The target is an SDR family NAD(P)-dependent oxidoreductase from Actinomycetes.

Target sequence: MDQTSGPRPADGRRVVIVTGAAGGIGTAITARLLADGFTVAAVDVNAEGLERLERRHGDASLTTFSFDLTTEAERCVGYIASMLGDLYGLVNNAAVIHIGDALATSDDDWSHVLASNLTAPFQLSRAILPHLLARGAGVIVNLASIGGVIGLRERAAYCAAKAGVLGLTRAMAADHGGSGVRINAVNPGTTETPMVKTVIDSSGDPAATREIWSSRQPVGRMGQPEEIAAAVAFLVGDHSGYMSGSTVTVDGGFSVV

Starting binder: GKSLSPRAFARLLDLLNDIYYFGDGLYESDDDEEERDQKILDEMNKMMRKIFKDNGLDDSNEQFKTLQEALKEFIEEQRQ

Modelled complex:
């Protein structure tokens, strides 16, 4: 049955908040959700990065918001709700890293990683949940990490926080499973950034260097941001309706060897 | 001088890729672009010094200096 075209009512809009939206995976998630027909509220502390994101898309379906989510998480959700309404989803993608084993991780390093990578996703989720529950539908997708399920050397605080995100995902899914809200996680492996070419060109043997780096994954290459974004978009979209409390690993097989 | 082996350089590459990937997390809300770039470069330099030192080299090494300048130029180009 063909549908006749006409003005599309604004009440069909689904607004998805994407945190860390100015970063590499966040930019790819934003692009993919826009292409899938969502309205994106892109959040990052980096206002200049958000301006670049706006220029790239030139799209009325994208609005950007500059917030520090370690102190402003609940205010951020409230503000977006007042400006856009139609809250449908949250992608908790913003994260920081500290490189150090336990002996090289100060209390401040530890607290900063937990605040950014665990507490802020929790506070954002707590703030958006009343909106999703009132709607009777919605999604939360948490970007965790393979570091939440395997050990990564010199990433003690990062791994602890990301394992915590996986626990939070399961707990919220268990609590809200009857409400039409689905809550899932994605575990990325290593994702190649544009900087890699610069660094590898400074190697004495770029081909050998890339082979060694890439061979850590059974698939023999690093992931691209768009490959992570595809998994996120699947979990946001309508084809994952029986998934809640699940984790989708996108790591080229790194964590299974 | 000597250069890092491909294996040591691959480890450095992996760590620098992470630092760049998570670089937005080094920002404070009132940092300007130069302050943000410098924080990323400072973390990269710390890691480079560690890996070079672990391999019997230091920051006077020609590969170190070449990489350090290339990263600075790359980071500045991303502001355009």
């Amino acid at each position: 049955m063909d549908q006749t075209s006409g003005p599309r009512p604004a009440d069909g809009r689904r607004v998805v908040i994407v945190t860390g939206a100015a970063g590499g995976i966040g930019t790819a998630i934003t692009a993919r959700l826009l292409a899938d027909g969502f309205t994106v509220a892109a959040v990052d502390v980096n206002a200049e990065g958000l301006e670049r994101l706006e220029r790239r898309h030139g799209d009325a379906s994208l609005t950007t918001f500059s917030f520090d989510l370690t102190t402003e998480a609940e205010r951020c959700v409230g503000y977006i709700a007042s400006m856009l309404g139609d809250l449908y989803g949250l992608v908790n993608n913003a994260a920081v890293i500290h490189i150090g084993d336990a002996l090289a991780t100060s209390d401040d390093d530890w607290s900063h990683v937990l605040a950014s990578n665990l507490t802020a996703p929790f506070q954002l989720s707590r703030a958006i949940l009343p909106h999703l529950l009132a709607r009777g539908a919605g999604v939360i997708v948490n970007l965790a990490s393979i570091g939440g399920v395997i050990g990564l050397r010199e990433r003690a605080a990062y791994c602890a926080a990301k394992a915590g995100v996986l626990g939070l995902t399961r707990a919220m899914a268990a609590d809200h499973g009857g409400s039409g809200v689905r809550i899932n996680a994605v575990n990325p492996g290593t994702t190649e950034t544009p900087m890699v070419k610069t660094v590898i060109d400074s190697s004495g043997d770029p081909a050998a260097t890339r082979e060694i780096w890439s061979s850590r994954q059974p698939v023999g290459r690093m992931g691209q941001p768009e490959e992570i974004a595809a998994a996120v978009a699947f979990l946001v979209g309508d084809h994952s309706g029986y998934m809640s409390g699940s984790t989708v690993t996108v790591d080229g097989g790194f964590s299974v060897v | 001088g000597k250069s890092l082996s491909p294996r040591a350089f691959a480890r450095l590459l992996d760590l620098l890729n992470d630092i760049y990937y998570f670089g937005d997390g080094l920002y404070e809300s009132d940092d300007d672009e130069e302050e943000r770039d410098q924080k990323i470069l400072d973390e990269m330099n710390k890691m480079m010094r560690k890996i070079f030192k672990d391999n019997g080299l230091d920051d006077s090494n020609e590969q170190f200096k070449t990489l350090q300048e290339a990263l600075k130029e790359f980071i500045e180009e991303q502001r355009q």

All structures and binding effects here were predicted by computer, and none was measured in an experiment.

The first variant was R11L, in the binder's first helix, where R11 formed a salt bridge with target E154. It was predicted to bind about as well as the starting design, which remained the reference. Leucine lost the bridge and only grazed target R153. The bridge may have been dispensable, or small gains elsewhere, such as binder L15 reaching target E154, may have offset it.

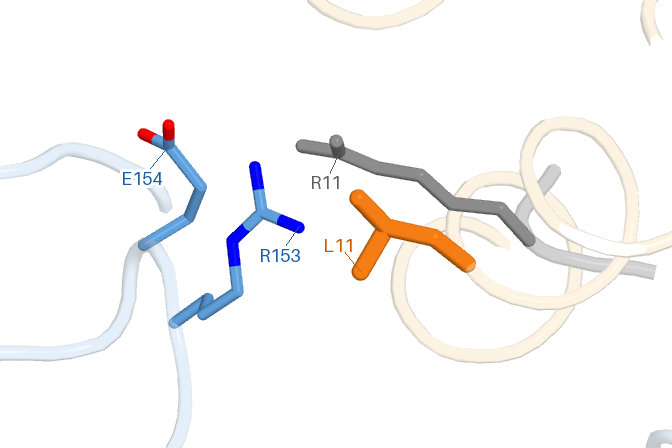
R11L beside target R153 and E154, with the old side chain in gray, the new one in orange and target residues in blue. In every panel, a dashed line is a polar contact in that particular model; the text counts only contacts that most of the models share.

K50R changed a lysine in the second helix that also paired with target E154. The mutation improved predicted binding and became the reference. Arginine kept the same bridge, so the contacts alone did not explain the gain. Its longer reach and broader charged group may have met the carboxylate better.

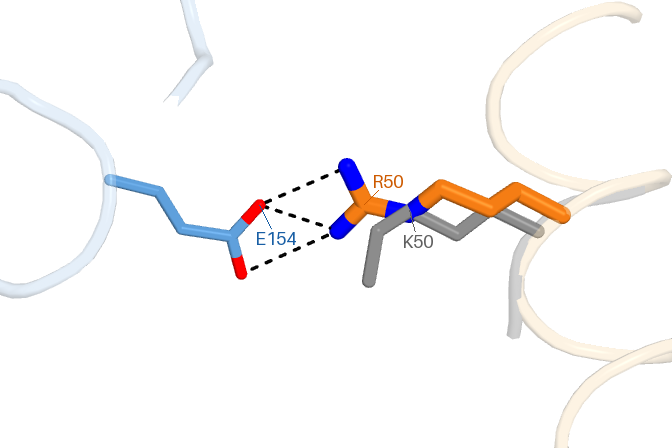
K50R beside target E154.

Next came P6F+Y27T+A70H. Binder P6 had rested on target A208, loop residue Y27 on target V45 and N46, and A70 had just brushed target T198 and S202. The modelled complex was looser than the reference. F6 added target D205 and I212, and H70 hydrogen-bonded to target S202, but T27 made no lasting contact and binder D14 lost its hydrogen bond to target W213. The losses may have outweighed the gains, though no mutation could be singled out.

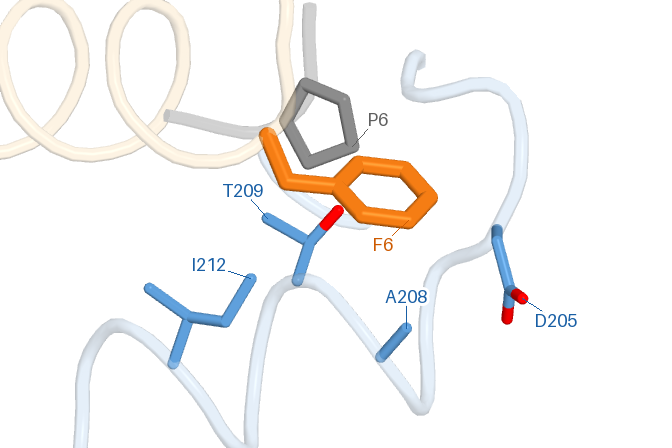
P6F among target D205, A208, T209 and I212.

Q63E replaced a third-helix glutamine that hydrogen-bonded to the backbone of target S202. Predicted binding was about the same, and the reference stayed. Glutamate bonded to the backbone of target G204 instead, apparently an even trade.

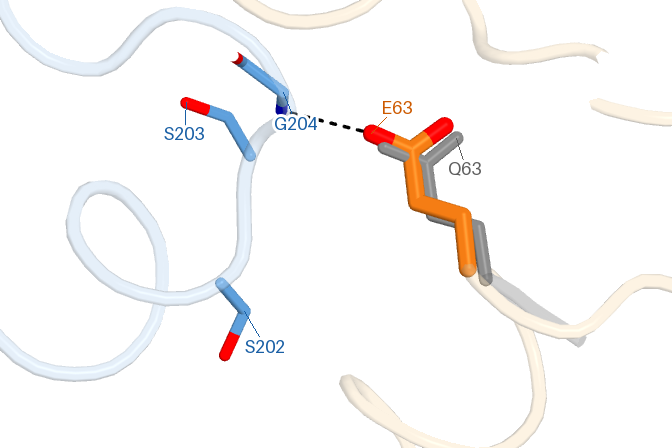
Q63E near target S202, S203 and G204.

In L16Q+I19T+M47I, binder L16 had packed against target M195 and V199, while I19 and M47 both met target I99. The variant was predicted to bind far more weakly and was dropped. No reliable bound arrangement emerged, so new contacts could not be read. Putting polar groups at two greasy positions was a plausible cause, although the branched isoleucine might also have disturbed the second helix.

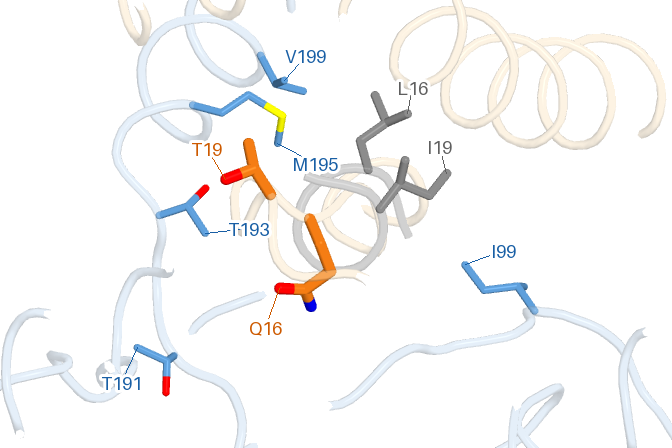
I19T and L16Q laid onto the earlier design's pose, near target I99, T193, M195 and V199.

F9L+Y21I+L67H changed three packing residues. Binder F9 had covered target V199, S202, S203 and T209, Y21 lay against target I25 and T193, and L67 against target V199 and S202. The computed complex was looser than the reference. L9 kept only target S203 and T209, and I21 only target T193. H67 added a hydrogen bond to target S202, which perhaps could not repay the loss of two aromatic rings.

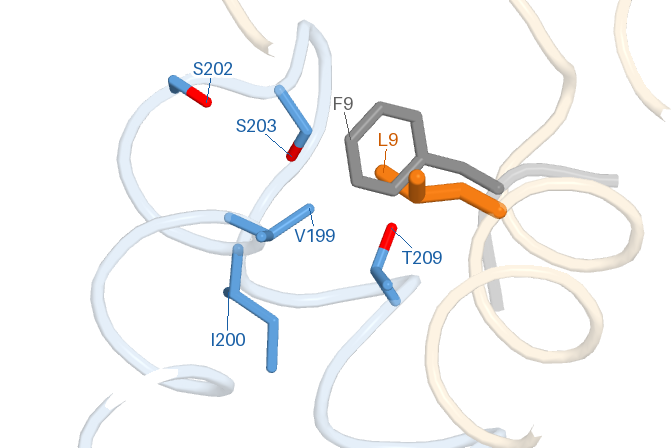
F9L among target V199, I200, S202, S203 and T209.

D24S removed a first-helix negative charge that sat close to target D44. It was predicted to bind much like the reference and was not kept. Serine only skimmed target V45 and A95. Either the repulsion had been mild, or serine offered too little in place of the aspartate.

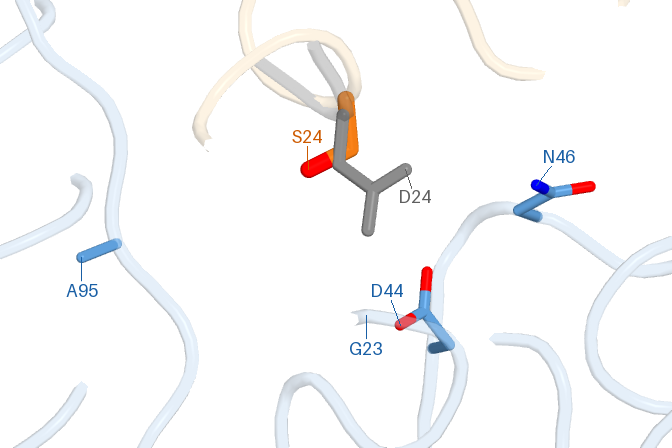
D24S near target G23, D44, N46 and A95.

R11K returned to the arginine paired with target E154. It had essentially no effect on predicted binding, leaving the reference unchanged. Lysine held no stable contact with the target. Together with R11L, this suggested that the bridge from position 11 contributed little.

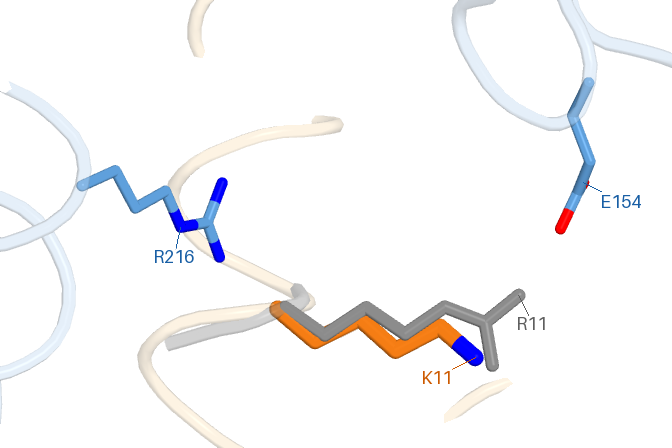
R11K near target E154 and R216.

F9L+T66V+F74M again removed the ring lying across target V199, S202, S203 and T209. Binder T66 had hardly reached target S202, while F74, in the third helix, lay on target P194, M195 and T198. The modelled complex was looser than the reference. L9 retained only target S203, M74 lost target T198, and V66 made no steady contact. Binder D14 and N17 each lost a hydrogen bond too. Both variants containing F9L had fared worse, hinting that position 9 needed bulk, but neither isolated it.

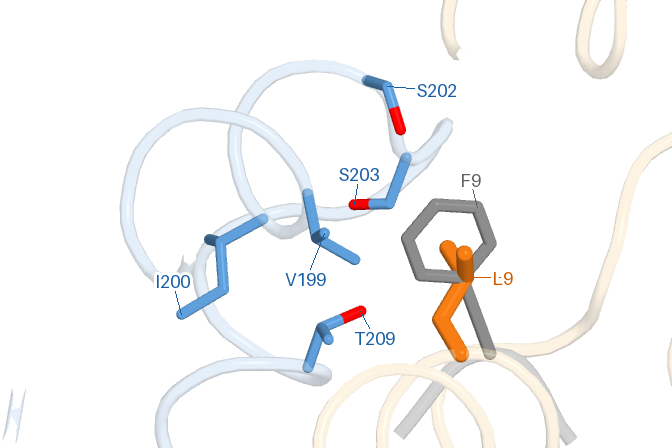
F9L from this variant, with target V199, I200, S202, S203 and T209.

In L13M+F22E+E33I, binder L13 had nestled among target V196, V199, I200 and W213. F22 had covered target A95, V96, I97 and Y158, and E33 touched target E48 and paired with target R52. Predicted binding was far weaker, and the variant was discarded. M13 traded target V196 for T209, I33 lost steady contact, and E22 kept only target I97 and a hydrogen bond to Y158. Placing a charge on that largely nonpolar patch was a likely cost, though it was not tested alone.

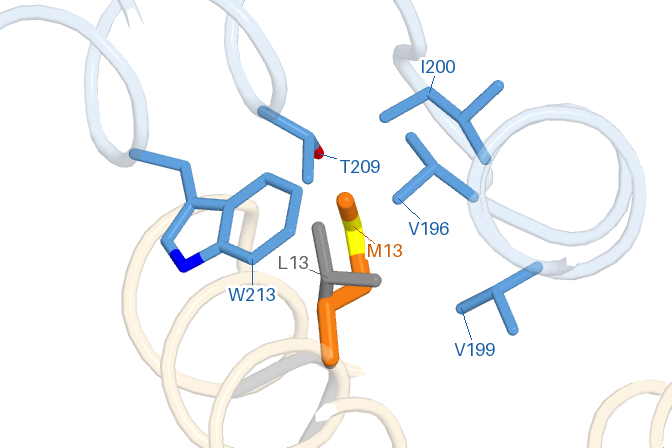
L13M among target V196, V199, I200, T209 and W213.

L13Q+D14P+D18R altered the same leucine and two nearby aspartates. Binder D14 had paired with target R155 and R216 and hydrogen-bonded to target W213, while D18 paired with target R155 and touched target I97. This combination greatly weakened predicted binding and was not kept. The binder could not be placed with confidence. Each mutation was suspect: glutamine brought polarity into a hydrophobic pocket, proline could break the helix, and arginine faced a like charge.

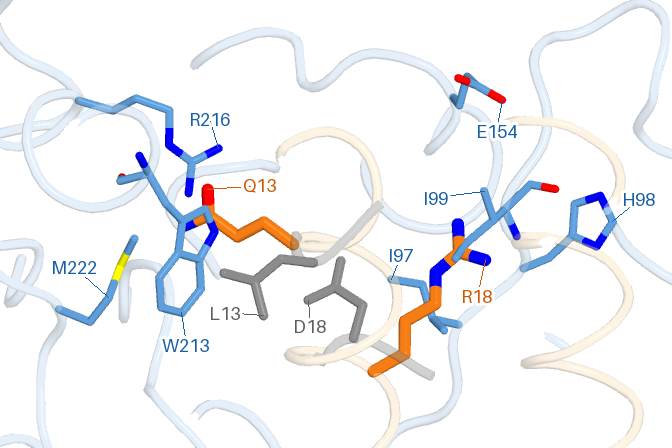
L13Q and D18R laid onto the earlier design's pose, near target I97, I99, E154, W213 and R216.

Y20A trimmed a first-helix tyrosine lying against target T193 and M195. The modelled complex was looser, so the reference stood. Alanine still touched both residues, but a methyl group presumably covered much less of them than the ring had.

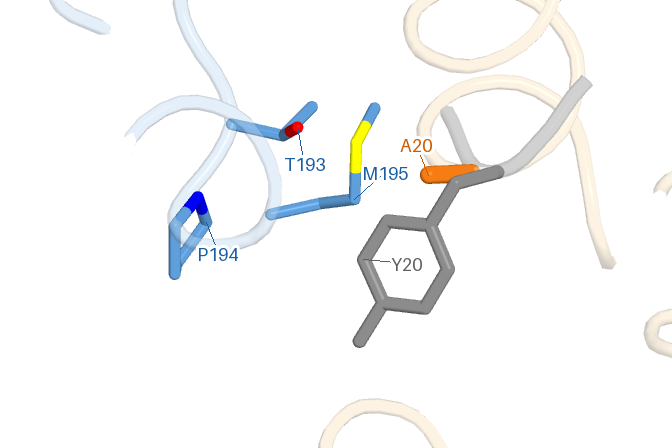
Y20A beside target T193, P194 and M195.

F9W+E33Q+Q63E revisited the ring on target V199, S202, S203 and T209, the salt bridge to target R52, and the hydrogen bond to the backbone of target S202. The variant was predicted to bind more tightly and became the reference. W9 kept the same four partners, Q33 only grazed target E48 and R52, and E63 barely reached target G204. Q63E alone had been neutral, which pointed toward the other two mutations. The larger ring may have covered its site better, or removing a negative charge near target E48 may have helped.

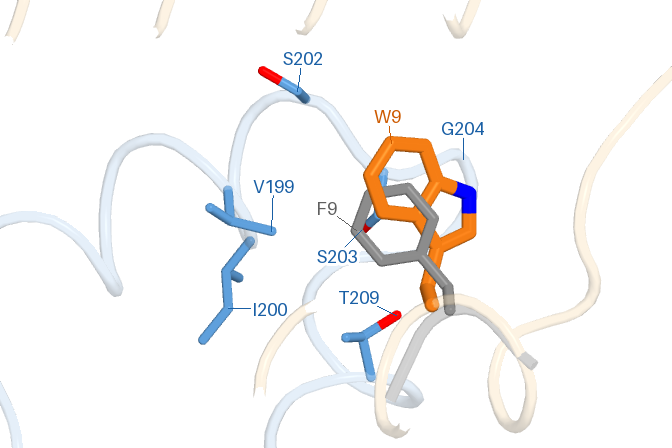
F9W among target V199, I200, S202, S203, G204 and T209.

In L15A+L67H+F74N, binder L15 had leaned on target I99, L67 on target V199 and S202, and F74 on target P194 and M195. Predicted binding fell sharply, and the variant was set aside. A15 barely reached target I99 and R155, and H67 lost target V199. N74 hydrogen-bonded to target T198 and the backbone of P194, but those bonds apparently could not make up for the reduced nonpolar packing.

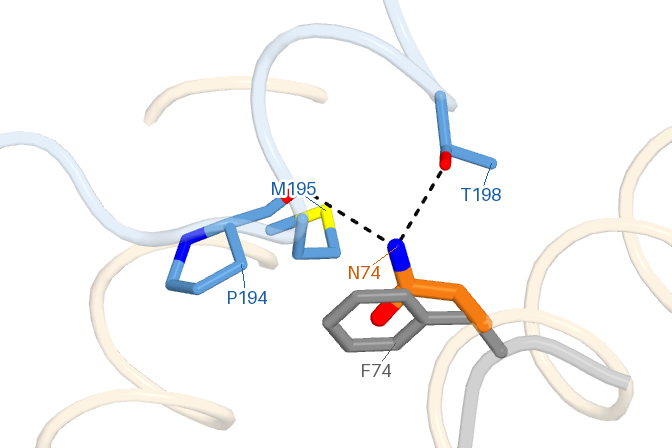
F74N beside target P194, M195 and T198.

L16K replaced the leucine against target M195 and V199. The complex was predicted to be far looser than the reference, which was retained. No dependable bound pose was found. Burying a charge against two hydrophobic side chains was the likely problem, consistent with the earlier result for the variant containing L16Q.

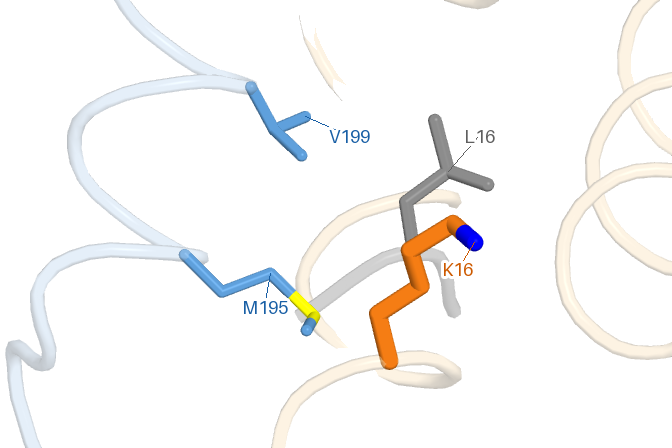
L16K near target M195 and V199.

The best design overall carried F9W+E33Q+K50R+Q63E. It had a confidently modelled interface and was predicted to bind far better than the start.

Final binder: GKSLSPRAWARLLDLLNDIYYFGDGLYESDDDQEERDQKILDEMNKMMRRIFKDNGLDDSNEEFKTLQEALKEFIEEQRQ

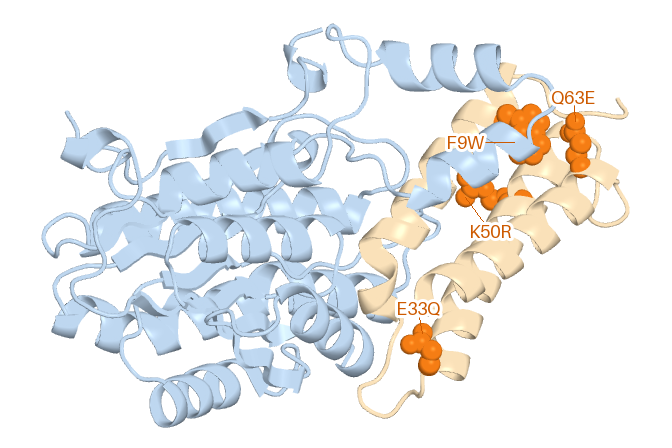
The final complex, with the target in pale blue, the binder in pale orange and side chains that differ from the start as orange spheres.

For this target, the predictions favored a first helix with a broad hydrophobic face. Single mutations supported leucine at binder position 16, against target M195 and V199, and tyrosine over alanine at 20. Combined mutations suggested, less firmly, a large aromatic at 9, nonpolar residues at 13, 15, 19 and 67, and rings at 21, 22 and 74.

Among polar contacts, the predictions favored arginine over lysine at binder position 50, facing target E154. The best design also kept D14 and D18 against the target's arginines, and N17, never mutated, bonded to target T191 and T193. Binder positions 11, 24 and 63 tolerated the substitutions tried, and the salt bridge from 33 appeared dispensable. The changes to avoid were charged or polar side chains on the hydrophobic patches, smaller replacements for well-packed rings, and probably proline in the middle of the first helix.